# Nanobody variants against an Rv3651-like protein

The target was an Rv3651-like N-terminal domain-containing protein from Actinomycetes.

Target sequence: MPEPVVLQKLLTGAVAAAIVEAGSDHVGGYVTLASEVASLRTPRQLLAAYGVDGAPEFADVVRFEQPRLATLARPGPAERPWQTFPSGFLLGDSLARVWVMGRTRYSYGAEYWRIRADGEQKCLSNYAGVARGWAGARQWRPPSPIVGTMARWRGGEFFADVRADLVLLSAITGDGPSGFEQVRPGAWVSTVPASECEIFERVFTAEVDGVPVRLLRRSASQARVLLLSDDPAEAEGIGATLVEPGVYEAIVETSRLANTQGVENQLTGAAE

Starting nanobody, numbered sequentially along the chain: EVQLVESGGGLVQAGGSLRLSCVASGIALDSEWNAWYRQPPGNERDWVATITDDGTFYADSVKGRFTVSRDNAKNTLYLQMNSLEPEDTATYYCWDDLHEIWGQGTLVTVSS

Predicted complex (target, then binder):
């Protein structure tokens, strides 16, 4: 089997806080292949590669296997006044590429690293799947069933963390399924063979005033949506805010959602 | 303006009861889940209770004594606290997951 693709994501302060303070396991937006940027060893080098000025005392990154259903796209070539990440950059004579990853959950075993100006690198946390979350985070945030990998197993649906030929199933419910172990109130786990699972991701898209969006979380009256473009004018038009470079989100009333569609992206052929 | 405002805190004798309220404005309290947390003096914020459409969940330290509920008509999250103990002394916060916001907190002091 080929080695898994490992991604590296440079964290803004807000994204780092979403992990450490809020326990968020959502990921997307700009990433690099970890192998292509391995020579970047200081905060200054990391920021400079993304076109960001500064030499802070530390920079935080997450290193994680590309989630099985996540896709990578090239960033758009649009010129924007606040675009700070290049579509790629030179390391010596080689081009290191910046990719845009669709919103999903971090893979099991994702590592949160702090890289200091003096060269020290320290792993501060690991992601242990949906039910257990980030080690040492101040909160555990329940997952969204419309972001990240799910599994069907023996007639039930579960959150899923794929681990080679195994799947860590998670159920978020008051009464745990038979045979599951409770790891926190309302969260239950079981490890099963991947061959027993249908693995998929459920994605909902819609339009807000004609602007394409993806739903991330919802209630009866409102939804948190992700702008499907990185166009700041479209973002402003629907009241979306920049949550990290290239990523805009809004909270909208469900009555403003038009042409809502759901798709299940199956893990097919990729199991090879 | 989007806000969560807690109230109902105060001084109470051990064994007593309080009901906390969290009133939302600018948003609806109808998220997939809402929660109560508490911060004891000099300590970090701890999870207390969660309410979802599918049920309620409680920290072991409060099970059987605390009850979380929501009233959509009043746009309010409640925490009924019975059989209070001095260890329940804390500032209590409500949380809305969809909007990722905290309330301002309400202080509960339980005297022995």
């Amino acid at each position: 089997m080929p080695e898994p693709v490992v991604l590296q994501k440079l964290l803004t302060g807000a994204v780092a806080a979403a992990i450490v303070e809020a326990g968020s396991d959502h990921v997307g937006g700009y990433v690099t292949l970890a192998s292509e940027v391995a020579s970047l060893r200081t905060p200054r080098q990391l920021l400079a590669a993304y076109g960001v000025d500064g030499a802070p005392e530390f920079a935080d990154v997450v290193r994680f296997e590309q989630p099985r259903l996540a896709t990578l796209a090239r960033p758009g070539p649009a010129e924007r006044p606040w675009q700070t990440f290049p579509s790629g950059f030179l390391l010596g004579d080689s081009l290191a590429r910046v990719w845009v990853m669709g919103r999903t959950r971090y893979s099991y075993g994702a590592e949160y690293w702090r890289i200091r100006a003096d060269g020290e690198q320290k792993c501060l946390s690991n992601y242990a799947g949906v039910a257990r979350g980030w080690a040492g985070a101040r909160q555990w945030r329940p997952p969204s069933p419309i972001v990240g990998t799910m599994a069907r197993w023996r007639g039930g649906e579960f959150f899923a963390d794929v681990r080679a030929d195994l799947v860590l199933l998670s159920a978020i419910t008051g009464d745990g399924p038979s045979g599951f172990e409770q790891v926190r109130p309302g969260a239950w786990v079981s490890t099963v063979p991947a061959s027993e699972c249908e693995i998929f991701e459920r994605v909902f898209t819609a339009e807000v005033d004609g602007v394409p969006v993806r739903l991330l979380r919802r209630s009866a009256s409102q939804a948190r949506v992700l702008l499907l473009s990185d166009d700041p004018a479209e973002a402003e038009g629907i009241g979306a805010t920049l949550v990290e470079p290239g990523v805009y989100e809004a909270i909208v009333e469900t009555s403003r959602l038009a042409n809502t569609q759901g798709v299940e992206n199956q893990l097919t052929g990729a199991a090879e | 303006e989007v806000q969560l405002v807690e109230s109902g805190g105060g001084l109470v004798q051990a064994g007593g009861s309080l009901r906390l309220s969290c009133v939302a404005s600018g948003i609806a309290l109808d998220s997939e889940w809402n929660a109560w947390y508490r911060q004891p003096p000099g300590n970090e914020r701890d999870w207390v209770a969660t309410i979802t459409d599918d049920g309620t969940f409680y920290a072991d330290s409060v099970k059987g004594r605390f009850t979380v509920s929501r009233d959509n008509a009043k746009n309010t999250l409640y925490l009924q606290m019975n059989s209070l103990e001095p260890e329940d002394t804390a500032t209590y916060y409500c949380w809305d997951d969809l909007h990722e916001i905290w309330g301002q907190g309400t202080l509960v002091t339980v005297s022995s």

All structures and all gains or losses in binding were computed, and none was checked by experiment.

## Asp97→Tyr + Leu98→Asn

In the binder's CDR3, Asp97 formed salt bridges with target Arg141 and Arg217, while Leu98 lay against Arg217, Gln222, Arg224 and Ile251. Predicted binding became far weaker, and the starting design stayed. The variant could not be placed reliably on the target. Losing both an acid and a hydrophobic anchor beside these arginines was probably costly, though their shares could not be separated.

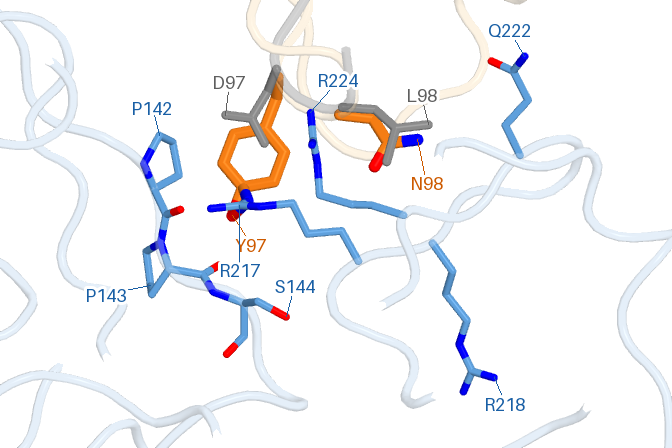
Asp97→Tyr and Leu98→Asn near target Arg217, Gln222 and Arg224, with old side chains gray, new ones orange and target residues blue. Only one of the repeated predictions is pictured each time, with dashes for its possible hydrogen bonds; the text counts only contacts that most of the models share.

## Trp33→Tyr

Trp33, in CDR1, rested on target Arg141 and Pro142. The swap strengthened predicted binding and was kept. Tyrosine held on to Pro142 and added a hydrogen bond to the Pro143 backbone, while framework Glu44 met target Arg138. A ring tipped with a hydroxyl seemed to suit this loop, whose prolines offer nonpolar surface beside backbone carbonyls.

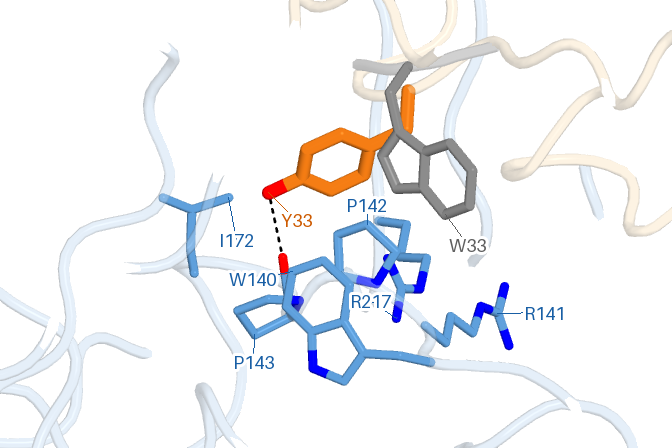
Trp33→Tyr beside target Arg141, Pro142 and Pro143.

## Asp53→Pro

Asp53, in CDR2, had no lasting contact with the target. Predicted binding hardly moved, so the swap was not adopted. Proline made no steady contact either. Elsewhere, binder Asp30 gained packing on Ala220, while Glu44 left Arg138 and Glu100 lost its salt bridge to Arg224, with little net effect.

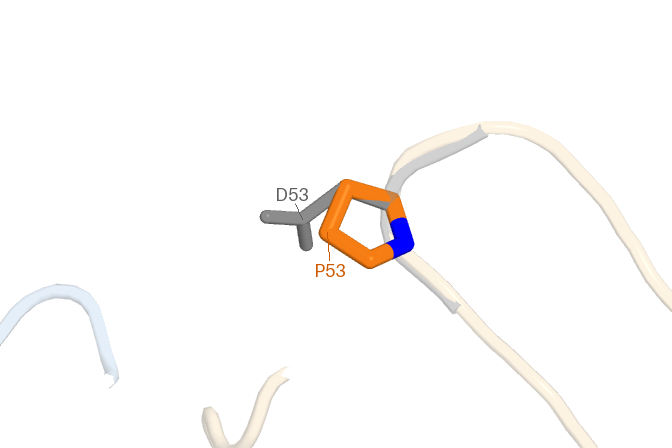
Asp53→Pro, with no target residue near enough to draw.

## Glu100→Ile

Glu100, in CDR3, leaned on target Arg141 and paired with its positive charge. This variant was predicted to bind much more weakly and was dropped. No dependable pose emerged. Isoleucine cannot form a salt bridge, so the likely cost was leaving the basic patch around Arg141 and Arg224 short of an acidic partner.

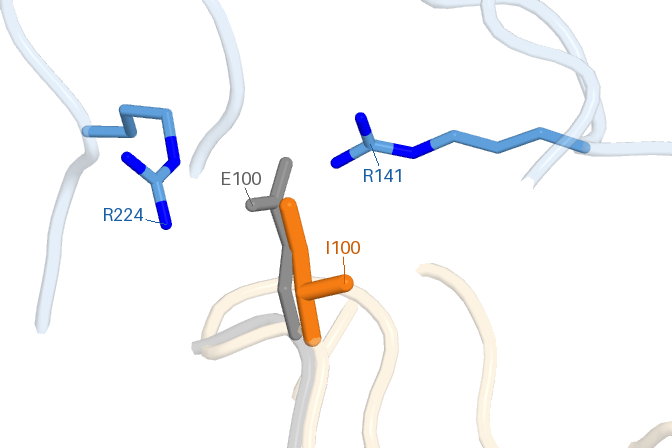
Glu100→Ile beside target Arg141 and Arg224.

## Phe57→Tyr

Phe57, in CDR2, sat on target Pro185 and Gly186. Predicted binding weakened, and phenylalanine stayed. The tyrosine touched Thr173, Gly174 and Gly186 but no longer Pro185. Binder Tyr33 lost its hydrogen bond to Pro143, and Tyr37 traded one with Gln139 for one with the Trp140 backbone. The added hydroxyl may have displaced the ring and unsettled the neighbouring contacts.

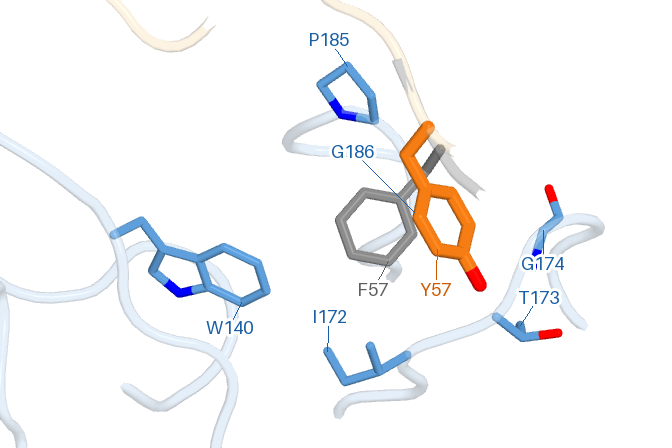
Phe57→Tyr among target Thr173, Gly174, Pro185 and Gly186.

## Ala28→Ile + Asp54→Thr + Gly55→Ser

Ala28, in CDR1, only grazed target Ser221 and Gln222, and neither CDR2 residue engaged the target steadily. Together the swaps gave stronger predicted binding, making this the best design so far. Ile28 still only grazed its neighbours and Thr54 remained unengaged, but Ser55 hydrogen-bonded to Thr173. That bond was a plausible contributor, although no swap was tested alone.

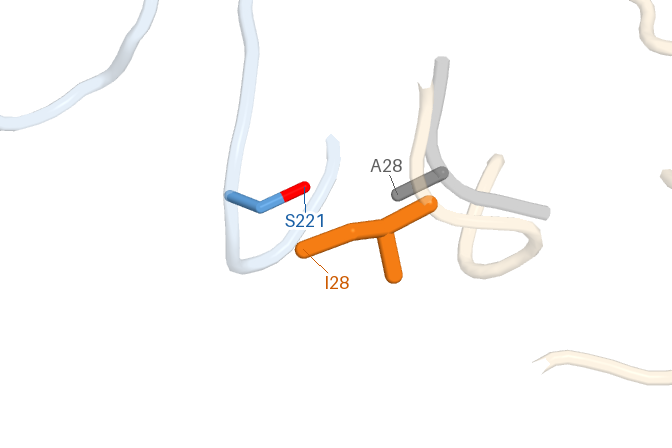
Ala28→Ile next to target Ser221.

## Ile28→Ala + Glu32→Tyr + Ser55→Gly

Here two reversions accompanied a new CDR1 swap. Ile28 had brushed target Ser221 and Gln222, Glu32 had rested on Pro145, and Ser55 had bonded to Thr173. Predicted binding came out about level, and the variant was set aside. The Thr173 bond disappeared, and Tyr32 just reached Arg218. Either the reversions cost little or the tyrosine made up for them.

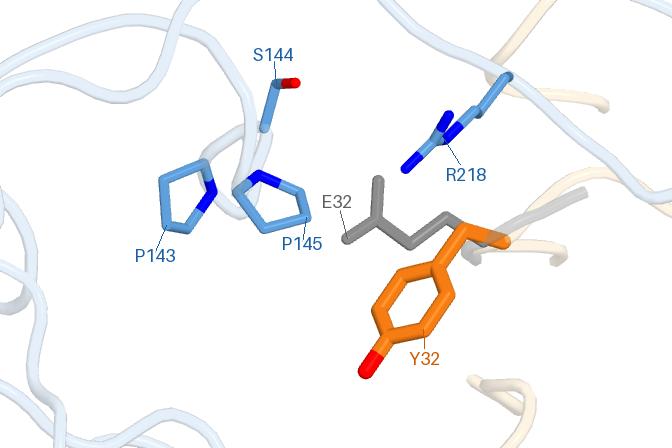
Glu32→Tyr near target Pro145 and Arg218.

## Ile28→Arg + Asn34→His + Phe57→Ser

Ile28 lay at the edge of the interface, Asn34 in CDR1 had no steady target partner, and Phe57 now covered target Ile172, Gly174, Pro185 and Gly186. Predicted binding fell sharply, and none of the swaps was kept. The pose was too uncertain to read. Serine could hardly cover that largely nonpolar patch, but an arginine near an arginine-rich surface, or the histidine, may also have hurt.

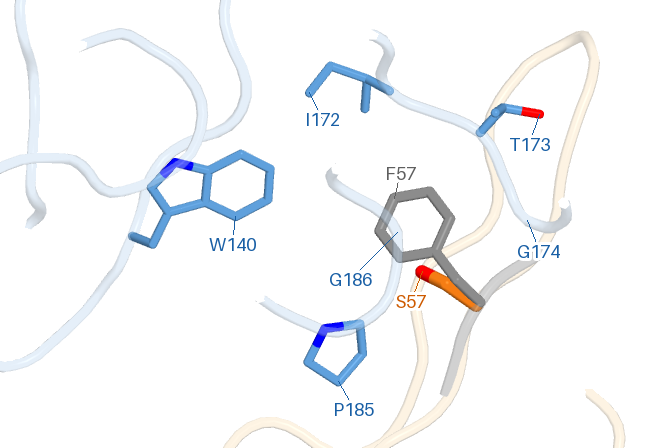
Phe57→Ser, superimposed on the earlier design, near target Ile172, Gly174, Pro185 and Gly186.

## Asp53→Pro, with Thr54 and Ser55 alongside

Asp53 still had no regular partner on the target when this swap was repeated. Predicted binding was essentially unchanged, and aspartate remained. Proline again stayed clear of the interface, suggesting that this position had little say in binding.

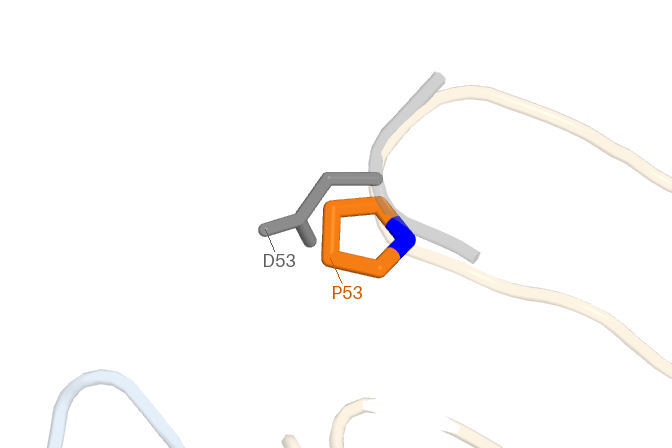
Asp53→Pro, with no target residue within drawing range.

## Ile27→Gln + Asp30→Ala + Glu100→Gln

In CDR1, Ile27 skimmed target Gln222 and Asp30 hydrogen-bonded to Ser219 and Ser221, while Glu100 formed salt bridges with Arg141 and Arg224. The result was much weaker predicted binding, and the variant was discarded. All three new side chains made only glancing contact. Binder Tyr33 and Asp97 also lost hydrogen bonds, and a new salt bridge from Glu32 to Arg217 did not compensate. Removing the acids was the likely cause, consistent with Glu100→Ile, though Asp30's own share remained unknown.

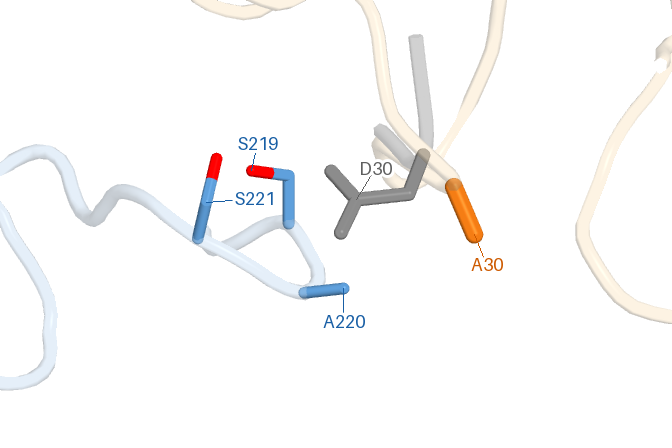
Asp30→Ala beside target Ser219, Ala220 and Ser221.

## Asn34→Leu

Asn34 made no persistent contact with the target. Swapping it left predicted binding about the same, and the best design so far stood. Leucine did not engage the target either. Binder Phe57, Asp97 and Leu98 gained packing on Thr173, Arg141 and Ile251, respectively, to no clear benefit.

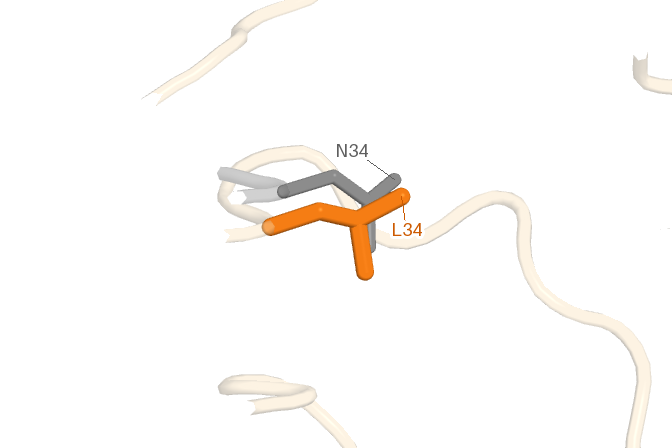
Asn34→Leu, with no target residue close enough to show.

## Glu32→Tyr + Ser55→Thr + Phe57→Gln

Glu32 lay on target Pro145, Ser55 bonded to Thr173, and Phe57 spanned the patch from Ile172 to Gly186. A large drop in predicted binding ruled this variant out. It had no trustworthy pose. Since Tyr32 had been tolerated earlier and Thr55 kept a hydroxyl, suspicion fell mainly on the polar glutamine replacing the ring at 57.

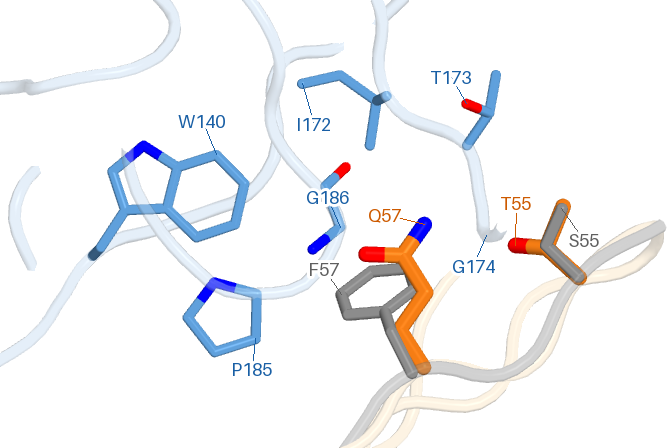
Phe57→Gln and Ser55→Thr near target Ile172, Thr173, Pro185 and Gly186.

## Glu32→Tyr + Asn34→Leu

Glu32 touched target Pro145, whereas Asn34 had no stable target contact. With this pair, predicted binding grew stronger, and both swaps were carried forward. Tyr32 only brushed Arg218 and Leu34 stayed off the target, so the contacts did not explain the gain. Leucine alone had changed little, which pointed to the tyrosine or to the combination, perhaps through the shape of CDR1.

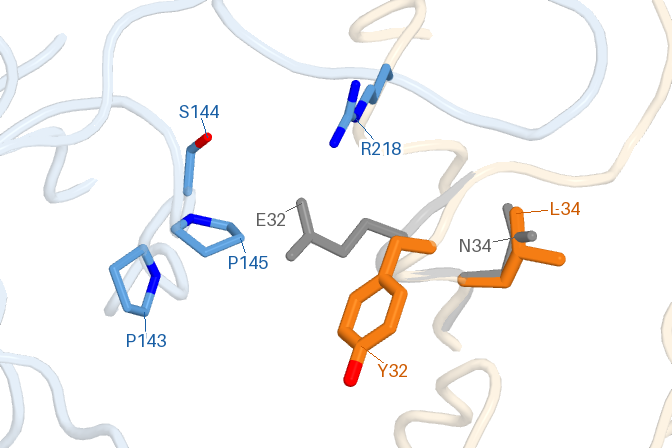
Glu32→Tyr and Asn34→Leu, with target Pro145 and Arg218 among the residues shown.

## Ile27→Pro + Tyr33→Ile

Ile27 grazed target Gln222, and Tyr33 lay on Pro142 while bonding to the Pro143 backbone. Binding was predicted to be far weaker, so neither swap survived. Ile33 still reached Pro142 but could not make the hydrogen bond, and binder Ile28 lost its packing on Ser221. The missing tyrosine probably mattered, and Pro27, still barely in contact, may have distorted the loop.

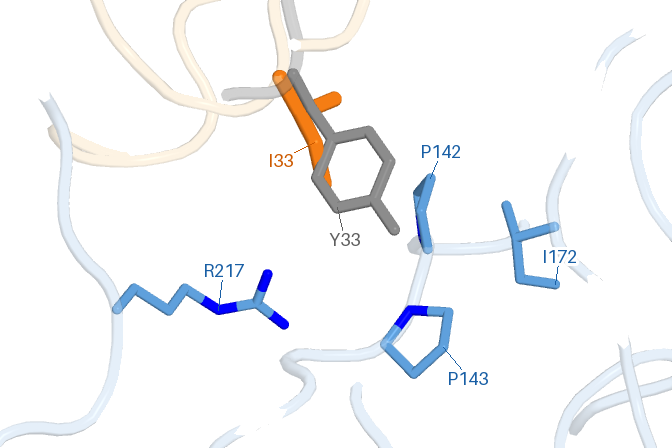
Tyr33→Ile beside target Pro142 and Pro143.

## Tyr32→Asp + Tyr33→Phe + Ser55→Pro

Tyr32 just touched target Arg218, Tyr33 engaged Pro142 and Pro143, and Ser55 now rested against Thr173. Predicted binding weakened greatly, leaving the best design so far in place. Asp32 only skimmed Arg218 and Ser219, Pro55 lay on Thr173 and Gly174, and Ile28 again slipped off Ser221. Phe33 kept the Pro142 contact without the Pro143 bond. That again suggested a role for the hydroxyl, though the other swaps could have shared the blame.

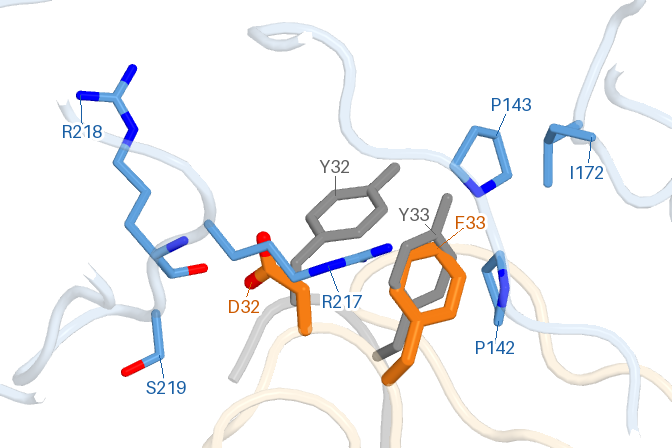
Tyr33→Phe and Tyr32→Asp near target Pro142, Pro143, Arg218 and Ser219.

## The resulting design

The best design overall carried Ala28→Ile + Glu32→Tyr + Trp33→Tyr + Asn34→Leu + Asp54→Thr + Gly55→Ser. Its predicted binding was far stronger than that of the start, and its interface was modelled with confidence.

Final sequence: EVQLVESGGGLVQAGGSLRLSCVASGIILDSYYLAWYRQPPGNERDWVATITDTSTFYADSVKGRFTVSRDNAKNTLYLQMNSLEPEDTATYYCWDDLHEIWGQGTLVTVSS

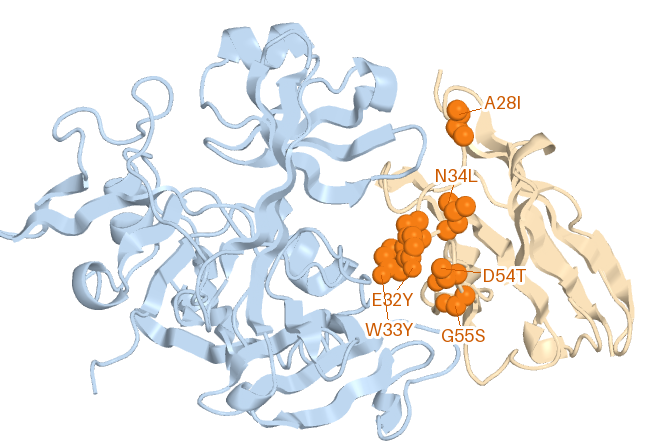
The whole final complex, with the target pale blue, the binder pale orange and side chains that differ from the start as orange spheres.

## What this target wants from a binder

The predictions favored an acidic CDR3 against the target's arginines: Asp97 facing Arg141 and Arg217, and Glu100 facing Arg141 and Arg224. Between them, hydrophobic Leu98 filled the surface around Arg217, Gln222 and Arg224, and His99 bonded to Gln222.

In CDR1 they favored tyrosine at 33, with its ring on Pro142 and a hydrogen bond to the Pro143 backbone, and Asp30 as a partner for Ser219 and Ser221. In CDR2 they favored plain phenylalanine at 57 over the Ile172 and Pro185 patch, with a small Ser55 beside Thr173. Framework Tyr37, Glu44, Arg45 and Trp47 completed the interface at Arg138, Gln139 and Pro185. Ile28, Tyr32, Leu34 and Thr54 helped, if at all, as members of combinations, and proline at 53 made little difference.

The predictions argued most directly against removing the charge at 100 or adding a hydroxyl at 57. Evidence from combined swaps also discouraged polar replacements at 57, replacing Asp30 or the Asp97 and Leu98 pair, and giving up the hydroxyl at 33.